# Tuning a nanobody against an ArsR-type protein

The target was an HTH ArsR-type domain-containing protein from Halobacteriales.

Target sequence: MVRDLADDAPELQDVLDALDDPACRRIIMELRDPMTARELADATDIPLSTLYRKLDMLSEASLVDERTEIREDGHHTSRYRITVESVNISLTDDREFDVSIDRPPETTDERLERLWTEVRKET

Starting nanobody: QVQLQESGGGLVQAGGSLRLSCAASGRRLNLGAMGWFRQAPGKEREFVATVFSEDGSIVYADFVKGRFTLSRDNAKNMVYLQMNSLKPEDTAVYYCGARRGSPEEVGAEFYSYWGQGTQVTVSS

Predicted structure:
């Protein structure tokens, strides 16, 4: 199952709220590779319920995305990954703040996983 | 941000029925779960029912015992709670809650977005 990531620019306030939150920053720094919420909770020592709420903040800010996988036993597992390389805040000609998120380059492992997913859909 | 708006609360006699509605609006409405919670005076907010977006499954709190039915209209981003056979102990403010992730845990502490609540009062 492929989850579409919204290309909408996030609201400035959502980005600022997430980056101001120490737990959100710890999650960002921990996400070197895709991780489940439970793996993140273990690695950060953040309680699981709090972690899910922080992941919601990060997703709202377009700083992480969630990919849901279906395991062979039929259960769903979600993995989170970083979708930010840099955050750009600018003042537009209309005197409004604008925010944009630059995404990191796709890794070789991510490219291979995407291609494998596409092959599976053809069967 | 996701905004939730409840409606349908009111005063009803014991044994009666009410239908609550929750509308979700805002950006990125692909939510992992939406559900209902309630809070009576002097008590903590408690789980009532939730629906998970991935498979449409619904979980109810034990006290519901078949009296309440949760349903969803994905096209309208609406969740409904049909409450039948209401009892005075069902009197509470009912809150719509939502979250992006889909943990199996149903406690209120796992939910990020909340409505303002709608009062349900069941008189004897």
């Amino acid at each position: 199952m492929v989850r579409d990531l919204a290309d909408d620019a996030p609201e400035l306030q959502d980005v600022l709220d997430a980056l101001d939150d120490p737990a959100c920053r710890r999650i960002i720094m921990e996400l070197r590779d895709p991780m489940t919420a439970r793996e993140l909770a273990d690695a950060t020592d953040i309680p699981l319920s709090t972690l899910y709420r922080k992941l919601d903040m990060l997703s709202e800010a377009s700083l992480v995305d969630e990919r849901t996988e279906i395991r062979e036993d039929g259960h769903h597992t979600s993995r989170y990954r970083i979708t930010v390389e840099s955050v750009n805040i600018s003042l537009t000609d209309d005197r409004e703040f604008d925010v944009s998120i630059d995404r990191p380059p796709e890794t070789t492992d991510e490219r291979l996983e995407r291609l494998w997913t596409e092959v599976r859909k053809e069967t | 941000q996701v905004q939730l708006q409840e409606s349908g609360g009111g005063l009803v006699q014991a044994g009666g029925s009410l239908r609550l509605s929750c509308a979700a609006s805002g950006r990125r409405l692909n939510l992992g779960a939406m559900g209902w919670f309630r809070q009576a005076p002097g008590k903590e907010r408690e789980f009532v029912a939730t629906v998970f977006s991935e498979d449409g499954s619904i979980v109810y709190a034990d006290f519901v015992k078949g009296r309440f039915t949760l349903s969803r209209d994905n096209a309208k981003n609406m969740v409904y709670l049909q409450m039948n056979s209401l009892k005075p102990e069902d009197t509470a403010v009912y809150y719509c809650g939502a979250r992006r992730g889909s943990p199996e845990e149903v406690g209120a502490e796992f939910y990020s977005y909340w409505g303002q609540g709608t009062q349900v009062t069941v008189s004897s």

All structures and binding outcomes described here were predicted by computer, and none was measured.

## CDR1 and the target's S59–S62 stretch

The first mutant carried R28G in the nanobody's CDR1 (numbering runs sequentially along each chain). R28 had made hydrogen bonds to the target's S62 and the backbone of its S59. With R28G present, the binder's hold was predicted to loosen greatly, so the starting sequence remained the working design. No reliable bound arrangement emerged. Glycine has no side chain to make those bonds, and it may also have left the loop too flexible.

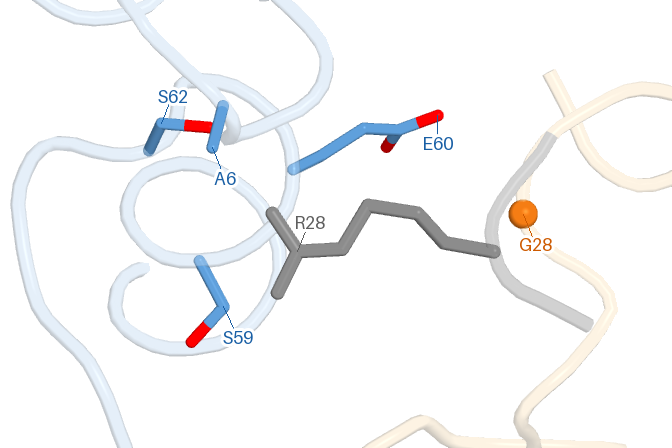
R28G beside target S59, E60 and S62, with the old side chain in gray, the new residue in orange and target residues in blue. Throughout, dashed lines are the polar contacts of just the one model drawn; only those that persist from model to model count as bonds in the text.

## CDR3 along the target's L48–E60 helix

P103S and Y111S came together in CDR3, where P103 had rested against target Y52 and Y111 had only grazed target R53. What this mutant did to predicted binding was reduce it sharply. It could not be placed on the target with confidence, and neither substitution could be singled out as the cause.

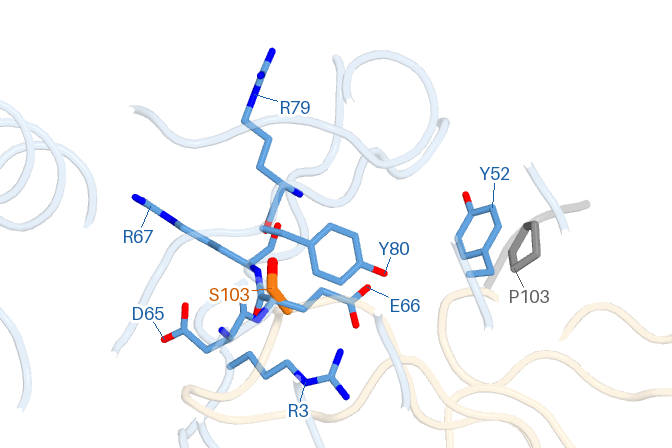
P103S laid onto the earlier design's pose, with target Y52, E66 and Y80 among the residues drawn.

Y113L replaced a binder tyrosine that hydrogen-bonded to target E60. As long as Y113L was included, the binder was expected to fall far short of the working design. The leucine found no lasting contact. Elsewhere, binder Q1 and R27 lost hydrogen bonds around target E60 and S62, while CDR1 picked up contacts with target A9 and E11. Leucine is shorter and has no hydroxyl, so the substitution probably removed an anchor for this edge of the interface.

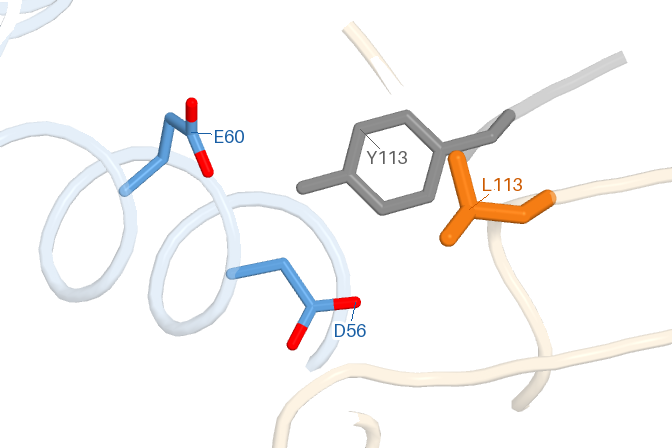
Y113L next to target D56 and E60.

Another mutant combined P103L, E104L and Y111D. The proline had lain against target Y52, while the glutamate and tyrosine had brushed target H75 and R53, respectively. The trio seemed to diminish predicted affinity severely. With no trustworthy complex to inspect, the loss could not be traced to a particular contact.

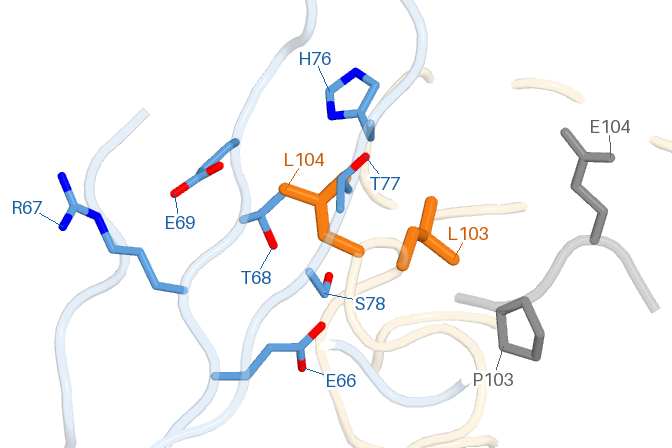
E104L and P103L laid onto the earlier design's pose, near target E66, T68, H76 and S78.

P103S was then paired with S112A, changing both the proline beside target Y52 and a serine that sat against target D56 and hydrogen-bonded to it. In terms of predicted binding, the pair made the binder far inferior to the working design. Its position on the target became uncertain. Alanine cannot supply the serine's hydroxyl, which may have contributed, although S112A was never tested alone.

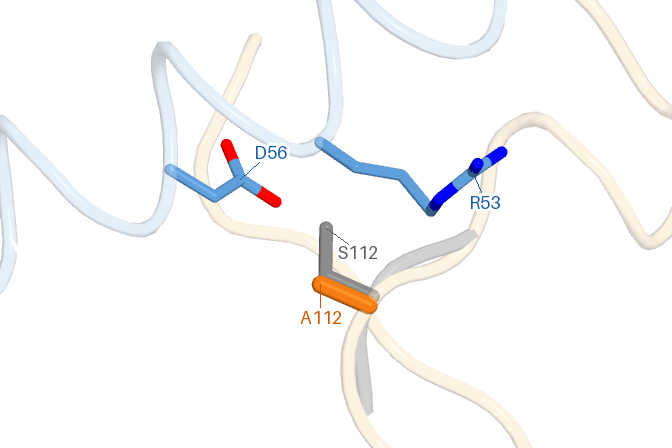
S112A beside target R53 and D56.

F110T and Y113F altered two of the binder's aromatic residues. F110 had covered target L48, S49 and Y52, and Y113 had bonded to target E60. Together they made computed binding much weaker, again without a dependable structure. Losing the ring at 110, the hydroxyl at 113 or both could account for that. The starting sequence was still the working design.

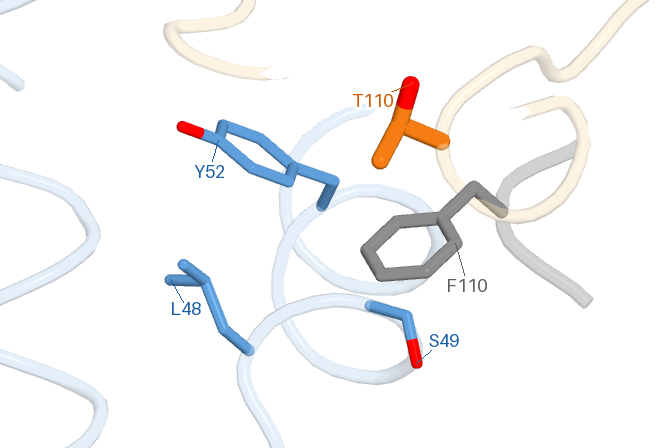
F110T facing target L48, S49 and Y52.

## CDR2, CDR3 and the strands beside the helix

E54I, S57R and G101V arrived together. In CDR2, E54 had leaned on target H76 and S57 had no regular partner, while G101 in CDR3 had only skimmed target D56, E66 and Y80. Provided these substitutions were present, the binder's hold was predicted to tighten, and this mutant became the working design.

I54 spread across target T68, I70 and H76. V101 nestled against target Y52, L55 and Y80, and its backbone hydrogen-bonded to target D56. R57 made only glancing contact with target G74 and H76. The branched hydrophobic side chains plausibly covered surface that glutamate and glycine had left unused, though no mutant isolated their separate effects.

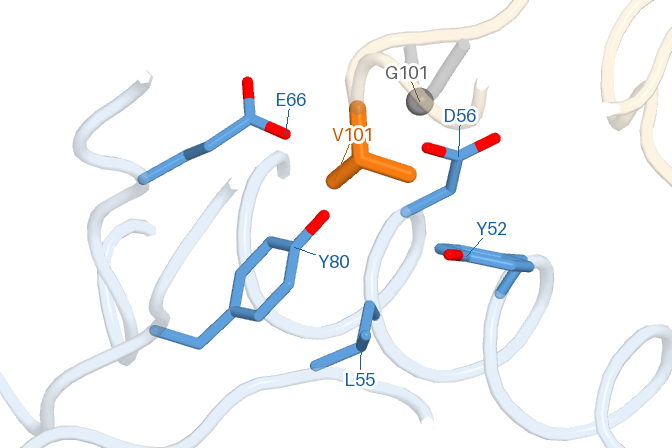
G101V among target Y52, L55, D56, E66 and Y80.

P103F put an aromatic ring in place of the proline next to target Y52. Its predicted effect, relative to the working design, was to reduce binding. F103 reached target L48 as well as Y52, but binder F110 lost its own contact with L48, and binder E104 lost a hydrogen bond to the backbone of target H76. The bulky ring apparently competed with a neighbor and shifted the loop.

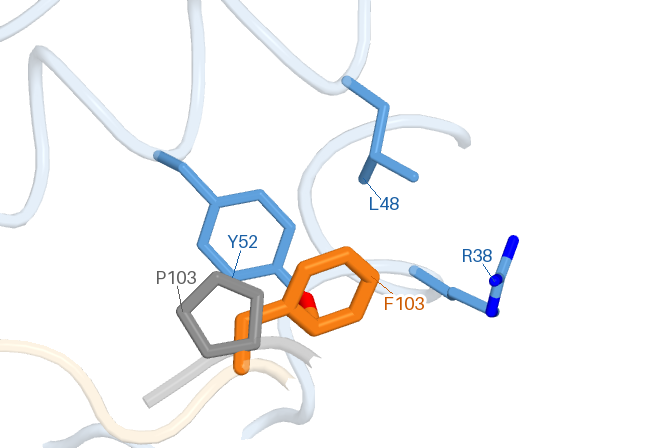
P103F with target R38, L48 and Y52.

F52V, I54T and R57L all fell in CDR2. Binder F52 had touched target H76, I54 had spanned target T68, I70 and H76, and R57 had been marginal. With these included, the binder was expected to underperform the working design. V52 still met H76 and L57 grazed it, but T54 kept only T68, and binder E104 lost contacts with target H75 and H76. Smaller side chains probably covered these strands less well.

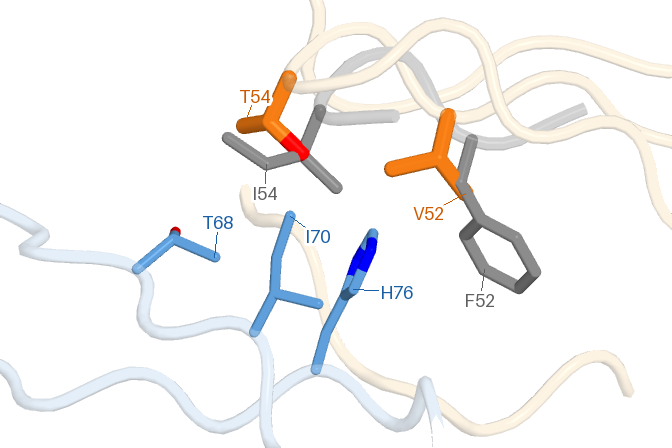
I54T and F52V opposite target T68, I70 and H76.

I54Y and F110L changed the isoleucine on those same strands and the phenylalanine over target L48, S49 and Y52. The combination seemed to diminish modelled affinity and was not kept. Y54 retained the isoleucine's partners and added a hydrogen bond to target H76, whereas L110 no longer reached target L48. Thinner coverage of the helix may have outweighed the new bond, but a cost from the tyrosine could not be excluded.

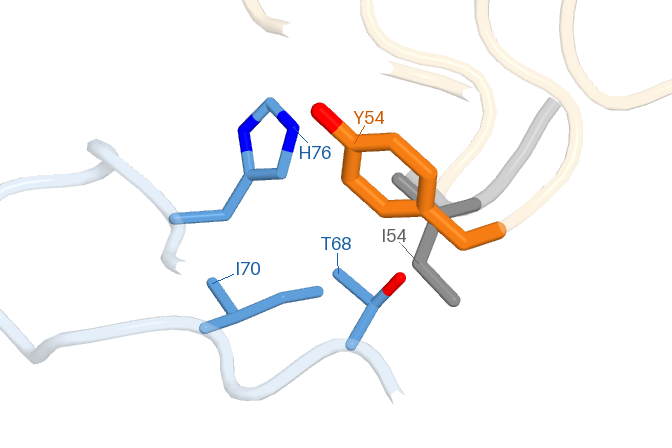
I54Y alongside target T68, I70 and H76.

E104N shortened and neutralized a binder glutamate that, in the working design, lay against target H75 and H76, hydrogen-bonding to the former and to the backbone of the latter. In terms of predicted binding, E104N left the binder about on par with the working design, and it was not adopted. N104 kept just a faint touch on H76. The glutamate's contacts were presumably worth little overall, as often happens when polar groups could equally well bond to water.

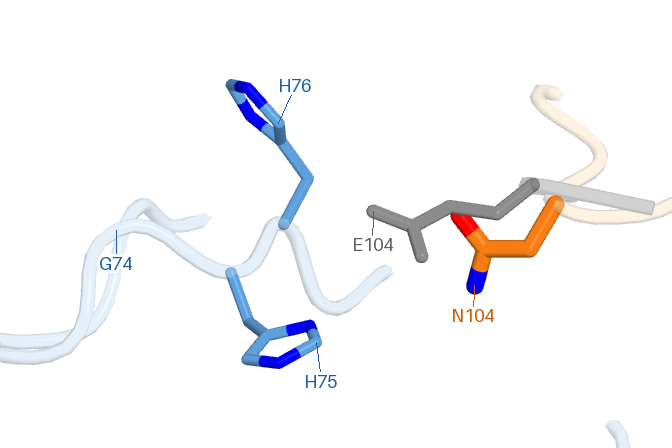
E104N near target G74, H75 and H76.

## Around the target's D56 and E60

R100I was combined with F110Y. Binder R100 had stretched along target D56, S59 and E60, forming a salt bridge with E60, and F110 had covered target L48, S49 and Y52. The pair made predicted binding stronger, and both substitutions joined the working design.

I100 gave up the salt bridge but still touched E60 and kept a backbone hydrogen bond to D56. Y110 had the same partners as the phenylalanine. Binder Q1 and V2 gained contacts with target E60, and binder Y113 settled against target D56. A compact residue at 100 may have let its neighbors draw closer, though the gain could also have come from F110Y.

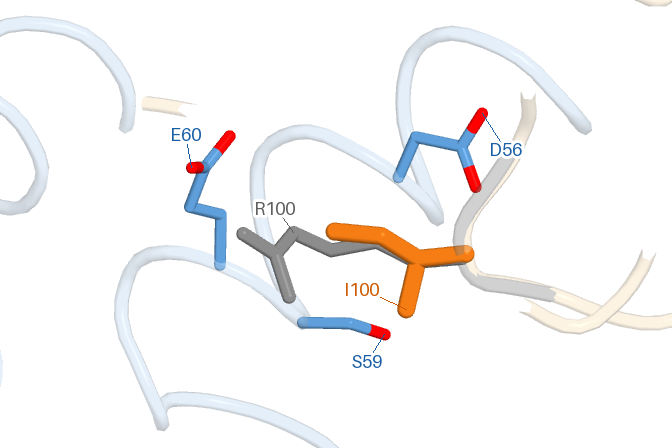
R100I beside target D56, S59 and E60.

Y113E replaced the tyrosine that now rested on target D56 and E60 and hydrogen-bonded to E60. With Y113E present, the binder's hold was predicted to loosen drastically. No convincing complex formed. The substitution removed the ring and its hydroxyl, and the new negative charge was probably repelled by the target's acidic side chains.

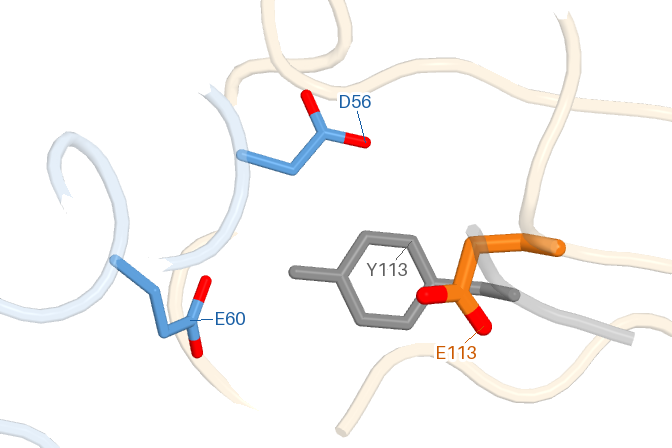
Y113E facing target D56 and E60.

R28H, I100P and Y113K were tried as a set. In the working design, R28 formed a salt bridge with target D8, while I100 and Y113 both engaged target D56 and E60. What this mutant did to computed binding was cut it steeply. K113 formed a salt bridge with E60, H28 moved to target D14 and E60, and P100 bonded through its backbone to target R3 instead of D56. Proline lacks a backbone NH, which may explain that lost bond. A complementary charge at 113 was not enough in this combination.

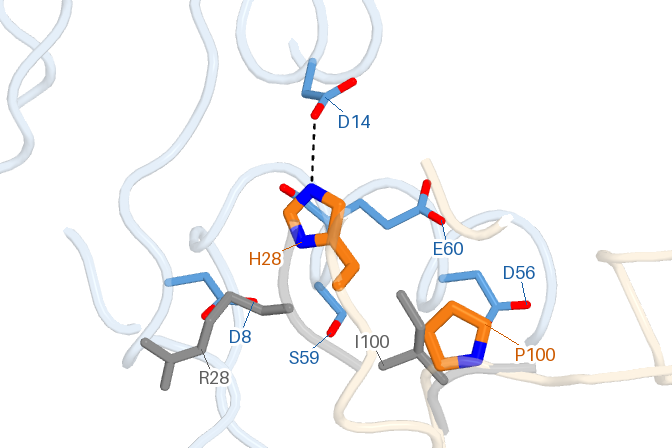
R28H and I100P with target D8, D14, D56, S59 and E60.

R27E, R28Y and Y113I changed both CDR1 arginines and the same tyrosine. R27 had touched target E11 and bonded to the backbone of target A9, while R28 had paired with target D8. As long as these substitutions were included, the binder was expected to trail the working design badly. E27 sat near the like-charged E11, Y28 touched D8 without a salt bridge, and I113 had no stable partner. Charge repulsion and the missing tyrosine probably both mattered, and the working design stayed as it was.

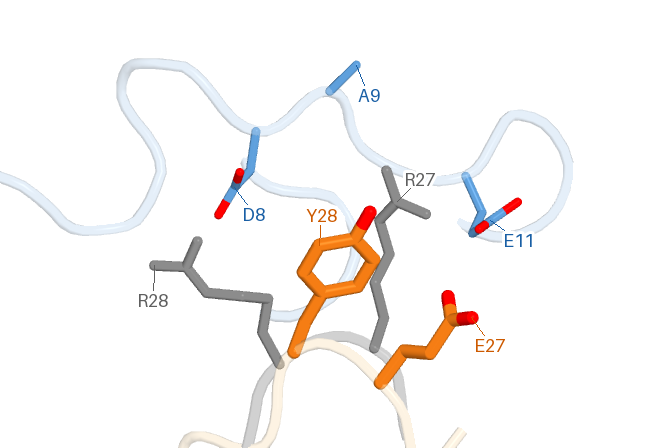
R28Y and R27E near target D8, A9 and E11.

## CDR3 near the target's Y52, E66 and Y80

P103S was next tested alone, replacing the proline against target Y52. It seemed to enhance predicted affinity and was carried into the working design. S103 still touched Y52, binder S102 gained a backbone hydrogen bond to target Y80, and binder I100 reached target S59. Releasing proline's constraint without adding bulk may have let the loop settle. The earlier mutants containing P103S could have suffered from their accompanying substitutions or from a different surrounding sequence.

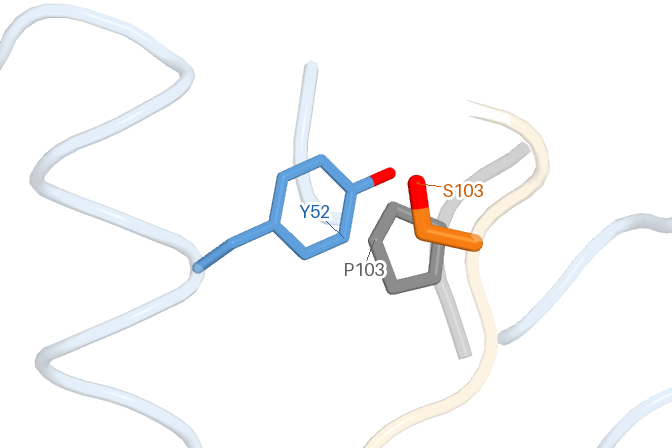
P103S next to target Y52.

S102R and S112K swapped two binder serines for positively charged residues. S102 had hydrogen-bonded to target E66 and Y80, and S112 to target D56. In terms of predicted binding, the pair put the binder roughly level with the working design, and neither was kept. R102 added a salt bridge to E66 and a hydrogen bond to target T68. K112 lay along target R53, D56 and M57 without the serine's hydrogen bond, and binder F52 and D55 lost contacts with target H76. Gains and losses may have cancelled.

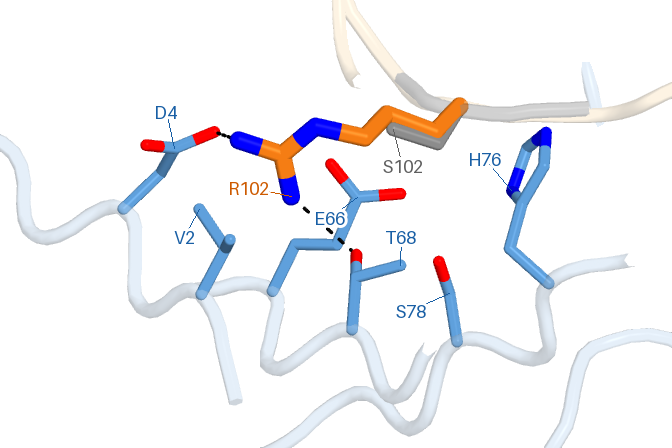
S102R with target E66, T68, H76 and S78.

## The whole interface

The best design carried E54I, S57R, R100I, G101V, P103S and F110Y. It was predicted to bind far better than the starting nanobody, with a confidently modelled interface.

Final sequence: QVQLQESGGGLVQAGGSLRLSCAASGRRLNLGAMGWFRQAPGKEREFVATVFSIDGRIVYADFVKGRFTLSRDNAKNMVYLQMNSLKPEDTAVYYCGARIVSSEEVGAEYYSYWGQGTQVTVSS

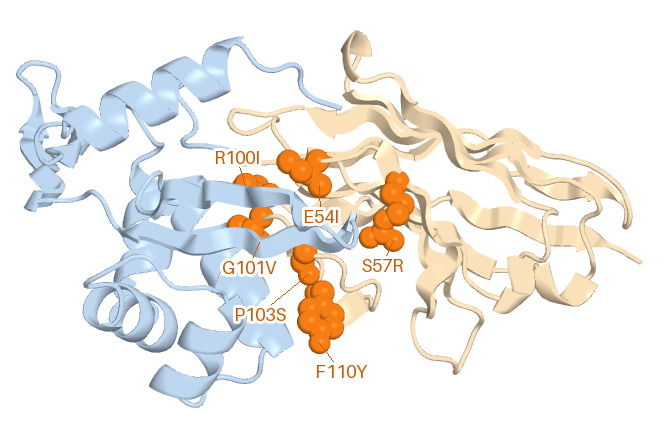
The final complex, with the target in pale blue, the binder in pale orange and side chains that differ from the start as orange spheres.

The predictions favored a tyrosine at binder position 113, against target D56 and E60: every mutant that replaced it fared far worse. They also favored keeping R28 and, on less direct evidence, R27 near the target's acidic residues. The preferred packing came from branched hydrophobic residues at binder positions 54, 100 and 101 and an aromatic ring at 110, although these were tested only in combinations. In that setting, a small serine suited position 103.

The things to avoid were acidic residues facing target E60 or, probably, E11, along with glycine at binder position 28, bulk at 103, and possibly smaller side chains at 54 and 110. Extra salt bridges did not reliably improve predicted binding. The better designs combined close packing on the target's helix and strands with hydrogen bonds to its D56 and E60.